The target is the GIN domain-containing putative auto-transporter adhesin head protein of Alistipes putredinis: MQNLVKASFIISGGSHAKISATCDTASIECSGGSELTLTGASANANIICSGGSRCYAYDFATETATVDISGGSDLEITVTGSLTGDNSGGSHIRYKGTPSYMNINNTGGSTTAAAE

The starting design is a 69-residue minibinder: RNYVFIELDFPSGKDVEIYVNTEDLEEVFFFVDDDGTSAELEMDTKDGVTDYVVYDEDGEEVLKFKLEN

A model of the two together, with the target as the first chain:
């Protein structure tokens, strides 16, 4: 079975992207008011959202996620194991799954909450 | 066959679809939904890692991605 080891996506310029990928490690960067809908799966995900960007990844299942969400951005994510990182600048994180470990540093009026 | 699929909508309204074969990263299908002359994809493979860059009609980079199998 062929599997991607790494997949890295950088979306900017106010574009809207829909991406389907399955890999061991995913690296996502959204900025400049861009919008991403991500589907698939990974073992590890590193997600950076800034500049009022939005990342909709409820249909992207990952075991370990490290996130850096800032600048009034929004992240929706599904995590099965570990969710860690920073959430700042009035940004919002909503998560599905029941991660066994979670450590999100919320600052600047940001919020992290379980989705329904 | 497994593909990475990307659908990218530019602010101008231009629509781009990209399929990359995960078993052959240089096998790329690139479709543009207008007359096709104003969006470009560049790719370069070095040491098993393939970089892809998509430019809008003004030559601005709107998507960069990197795949390694």

The site is mostly two target strands, V5 to I11 and H16 to A21, and the loop joining them. The binder pairs a strand with each. In its first strand, F5, E7 and D9 make backbone hydrogen bonds to target S20, K18 and H16. In its sixth, V62, K64, K66 and E68 do likewise along the target from S12 back to V5. The intervening hydrophobic side chains meet a nonpolar target surface that includes F9, I11 and I19.

All structures and binding effects here are model predictions, not experimental findings. Mutations are always in the binder.

## Candidate 1: F5E/K64L

Binder F5 pairs with target S20, while K64 pairs with and leans against target I10. Here is the call for F5E/K64L: predicted binding is sharply down. The model finds no reliable placement for the binder, so the contacts cannot tell us which mutation is responsible.

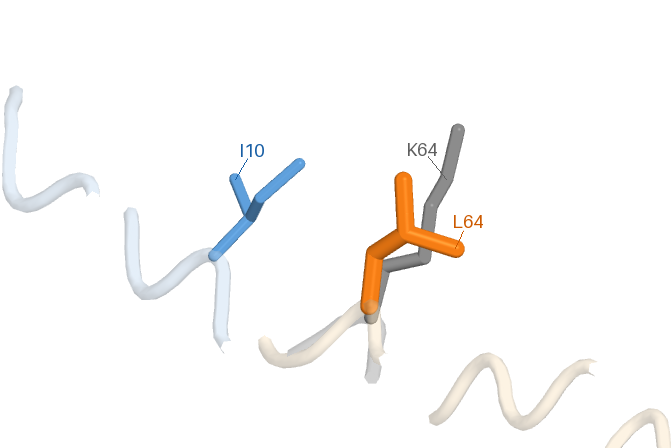
K64L near target I10, with the variant laid onto the earlier pose; the old side chain is gray, the new one orange and the target blue. These views use one predicted model apiece and draw its polar contacts as dashes; the discussion ignores those that don't recur across predictions.

## Candidate 2: L25F/E68N

Binder loop residue L25 grazes target L4, and E68 pairs with target V5 and K6. Given L25F/E68N, the model would expect greatly diminished binding. Yet F25 settles against L4 and N68 keeps the backbone bonds, leaving the loss unexplained.

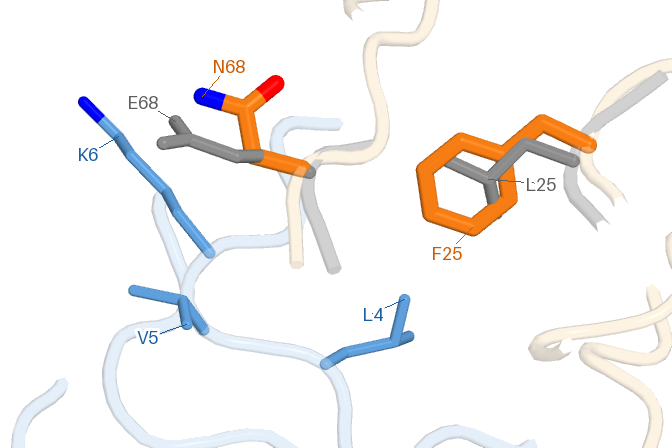
E68N and L25F with target L4, V5 and K6.

## Candidate 3: D9A/F65I/E68G

Binder D9 pairs with target H16, F65 rests on target F9, and E68 pairs with target V5 and K6. The D9A/F65I/E68G change greatly decreases predicted affinity. No convincing pose emerges. Glycine may loosen the end of the strand, though its effect is not isolated.

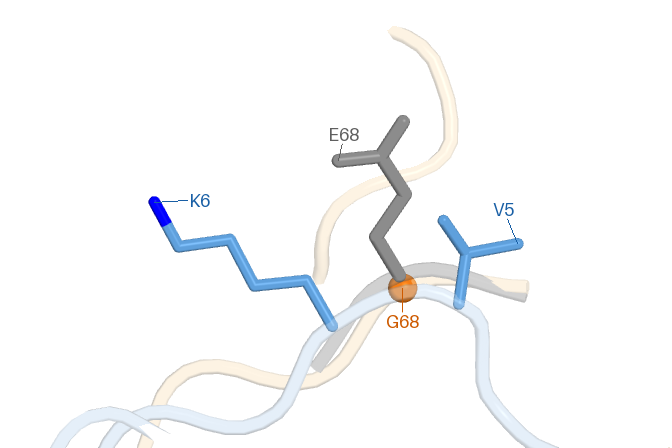
E68G with target V5 and K6.

## Candidate 4: E7V/E68M

Binder E7 pairs with target K18 and lies against it, while E68 holds target V5 and K6. The call for E7V/E68M is that predicted binding is down. The binder docks differently, with V7 pairing to target S8 and M68 brushing target H16, which suggests the original strand pairing has become less favorable.

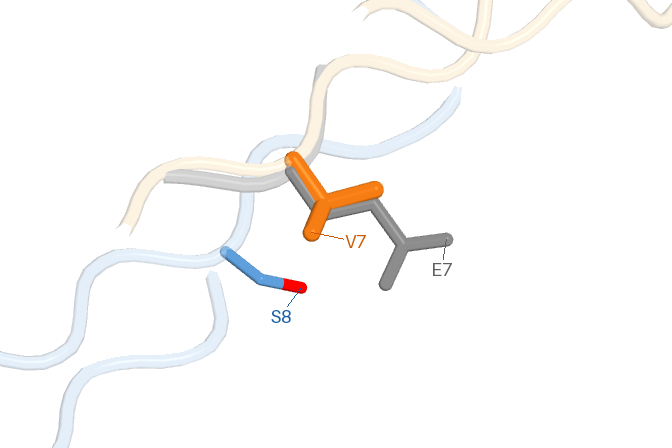
E7V near target S8, with the old binder laid onto the new pose.

## Candidate 5: P11L/L67Q

Binder P11 sits against target G14, and L67 against target L4 and A7. Given P11L/L67Q, the model would expect much weaker binding. It cannot place the binder with confidence. A polar amide plausibly suits that nonpolar patch poorly, and losing proline may slacken the binder's loop.

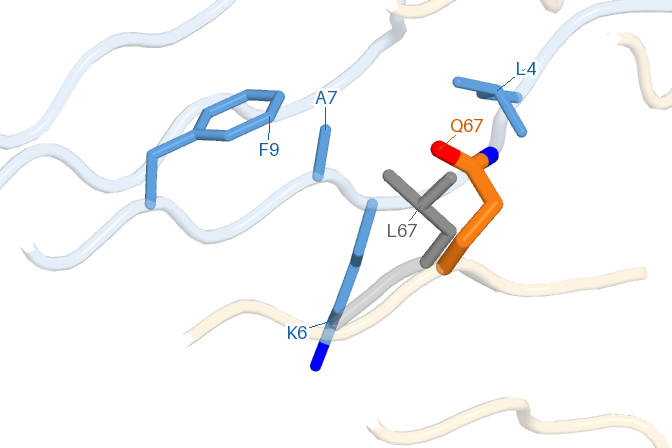
L67Q among target L4, K6, A7 and F9, with the variant laid onto the earlier pose.

## Candidate 6: P11V/E23K/L67A

Binder P11 contacts target G14 and L67 contacts target L4 and A7; E23 has no lasting partner. The P11V/E23K/L67A change steeply lowers computed affinity. The pose shifts, and none of the new residues holds a contact. Alanine is probably too short to replace leucine, but positions 11 and 67 have again changed together.

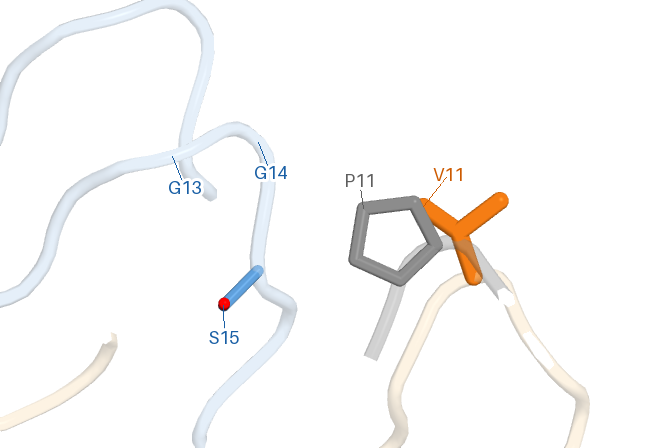
P11V with target G13, G14 and S15.

## Candidate 7: I6V/E7Q/L63I

Binder I6 touches target F9 and I19, E7 lies along target K18, and L63 meets target I11. For I6V/E7Q/L63I, predicted binding is far down. Q7 and I63 keep their partners, but V6 loses F9 and binder P11 leaves target G14. Looser packing may contribute, though it seems little for so large a drop.

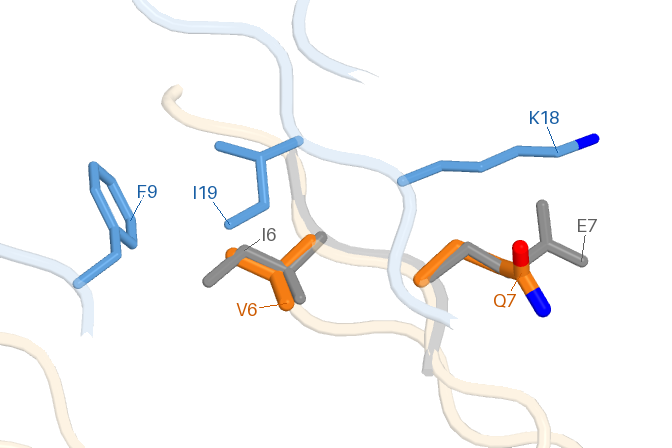
E7Q and I6V with target F9, K18 and I19.

## Candidate 8: E7Q/L25F/L63V

Binder E7 and L63 contact target K18 and I11, respectively, and L25 just reaches target L4. Given E7Q/L25F/L63V, the model would expect severely diminished binding. There is no dependable pose to inspect. E7Q and L25F both appeared in earlier losses, but neither has been tried alone.

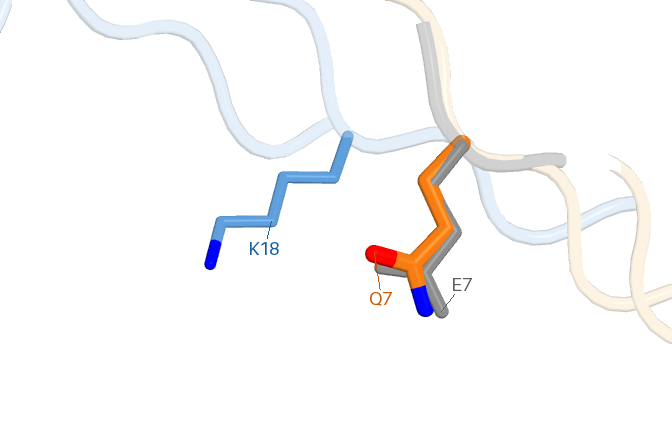
E7Q beside target K18.

## Candidate 9: F5L/L63V/K64P

Binder F5 and K64 pair with target S20 and I10, and L63 covers target I11. The F5L/L63V/K64P change greatly reduces modelled affinity. Docking becomes uncertain. Proline is a natural suspect, since it lacks the backbone NH that strand pairing uses, although the candidate with leucine at 64 also fared badly.

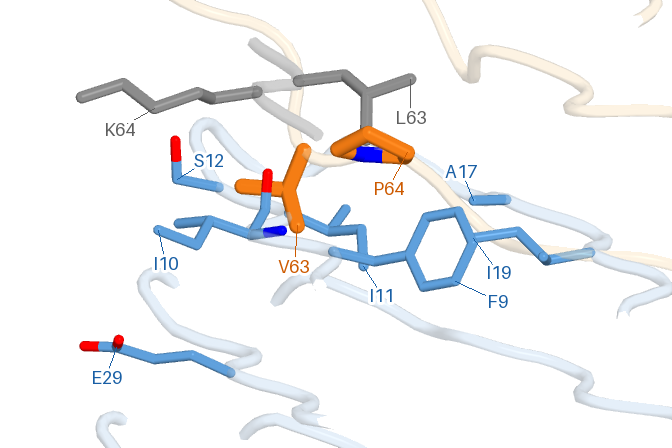
K64P and L63V near target I10, I11 and their neighbors, with the variant laid onto the earlier pose.

## Candidate 10: I6V/L63G

Binder I6 rests on target F9 and I19, and L63 on target I11. Here is the call for I6V/L63G: predicted binding is about flat. V6 keeps its partners, while G63 loses I11 and binder V62 loses its bond to target S12. This end of the sixth strand appears dispensable, so lost bulk at 63 is unlikely to explain the earlier drops.

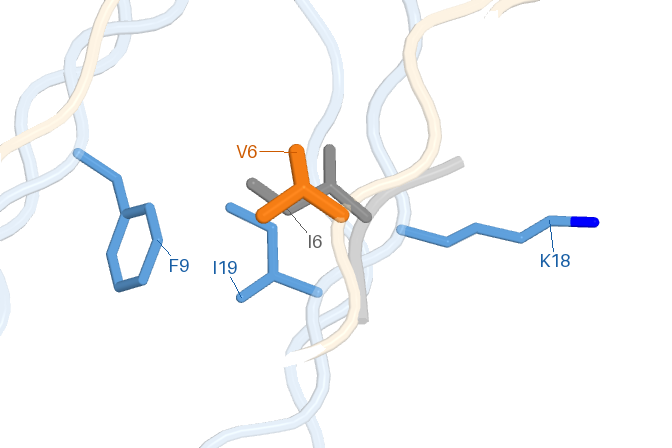
I6V with target F9, K18 and I19.

## Candidate 11: F5Y/E7S/E68Q

Binder F5 and E7 pair with target S20 and K18, and E68 with target V5 and K6. Given F5Y/E7S/E68Q, the model would expect far poorer binding. All the mutated positions disengage, and binder P11 leaves target G14. Since backbone bonds are lost, the side chains presumably act indirectly, through strand shape or docking.

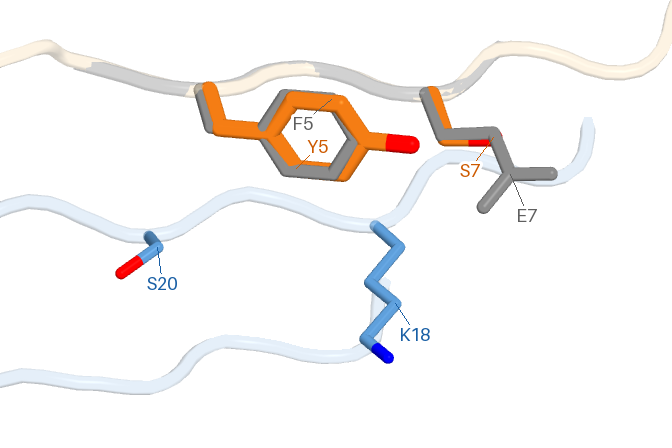
E7S and F5Y with target K18 and S20.

## Candidate 12: E7R/V62L

Binder E7 lies against target K18, and V62 pairs with target S12. The E7R/V62L change decreases predicted affinity. In a different pose, R7 pairs with target S8 and L62 skims target L4. Repulsion from K18 is possible, but uncharged valine made the same move, so losing glutamate may matter more.

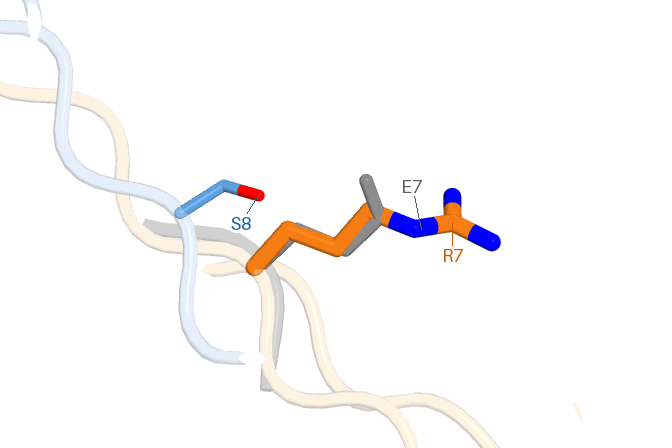
E7R near target S8, with the old binder laid onto the new pose.

## Candidate 13: F5Q/K66H

Binder F5 and K66 pair with target S20 and S8. The call for F5Q/K66H is that predicted binding is roughly flat, so the starting design remains the best design so far. The backbone bonds survive, which probably explains the tolerance. Binder E68 gains packing against target K6, while E7 and K64 lose theirs against target K18 and I10.

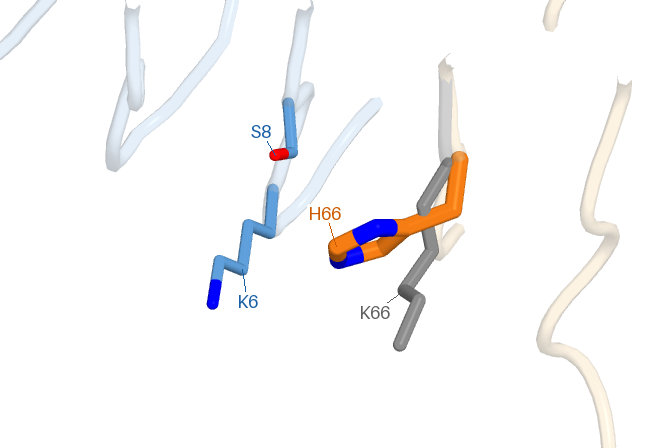
K66H with target K6 and S8.

## Candidate 14: F5Y/F65I

Binder F5 pairs with target S20, and F65 lies against target F9. Given F5Y/F65I, the model would expect improved binding, and this becomes the best design so far. Those contacts persist, and binder N69 now rests on target L4. Isoleucine favors strands and may fit F9 more comfortably, but neither mutation can claim the gain alone; each also appeared in a losing combination.

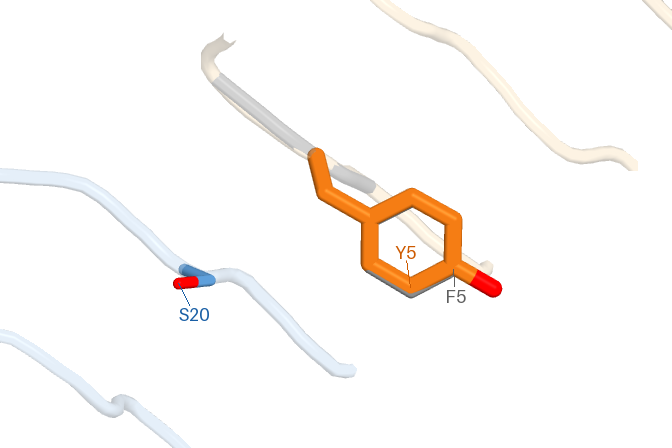
F5Y beside target S20.

## Candidate 15: R1S/D9E/E68Q

With F5Y/F65I carried forward, binder R1 has no stable partner, D9 pairs with target H16, and E68 with target V5 and K6. The R1S/D9E/E68Q change increases predicted affinity, and all three mutations join the best design so far. Their contacts are unchanged and do not explain the gain. Glutamate generally suits strands better than aspartate, which may help.

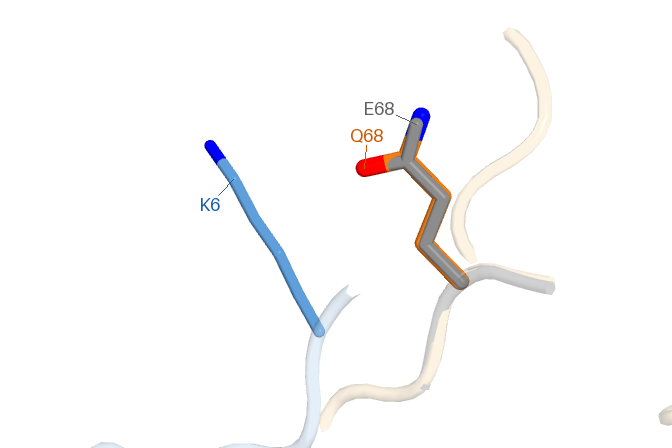
E68Q beside target K6.

## Candidate 16: Y5A/E61H

Binder Y5 pairs with target S20, and loop residue E61 grazes target S12. For Y5A/E61H, predicted binding is essentially flat, and neither mutation is kept. Those contacts remain, although binder E7 and K64 lose their packing against target K18 and I10. Position 5 apparently needs no aromatic ring.

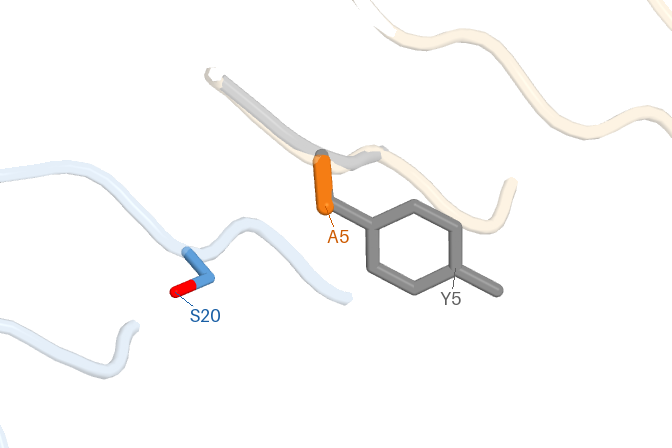
Y5A beside target S20.

## Candidate 17: L8R/N69R

Binder L8 sits on target A17, and N69 on target L4. Given L8R/N69R, the model would expect greatly diminished binding. R8 hydrogen-bonds to target S12 and S15, and binder E9 to S15, but P11 and L63 lose target G14 and I11. R69 only brushes the target's N-terminal residues. The new polar bonds probably cannot repay the cost of putting a charge into the hydrophobic face.

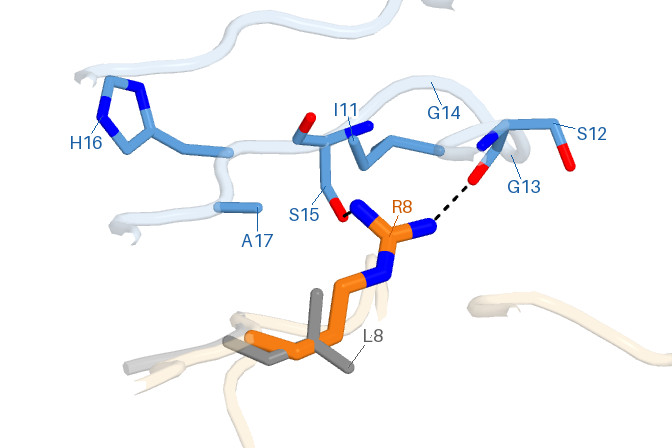
L8R with target residues I11 through A17.

## What the target wants

The best design overall is candidate 15, which carries R1S/F5Y/D9E/F65I/E68Q and is predicted to bind far better than the start: SNYVYIELEFPSGKDVEIYVNTEDLEEVFFFVDDDGTSAELEMDTKDGVTDYVVYDEDGEEVLKIKLQN

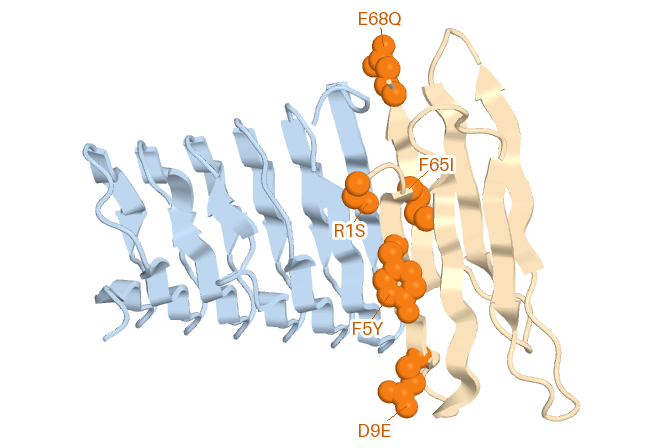
The final complex, with the target pale blue, the binder pale orange and side chains that differ from the start as orange spheres.

The predictions favor a binder that pairs with both target strands, through its backbone at positions 5, 7 and 9 and at 62, 64, 66 and 68. Between these they favor hydrophobic side chains: V4 against target F9 and A21, I6 against I19, L8 against A17, I65 against F9, and L67 against L4 and A7. At the edges, binder P11 meets target G14, while T22 and N69 cover target L4.

Binder positions 5, 63 and 66 can tolerate change in some combinations, as can position 6 to valine. The best design has the long polar side chains E9 and Q68. Glutamate is the safest choice at 7, since every candidate replacing it loses predicted affinity.

The predictions argue against proline in the paired strands, a charge at 8, a small or polar residue at 67, and replacing P11. Because no mutation is tested alone, each of these preferences remains an inference.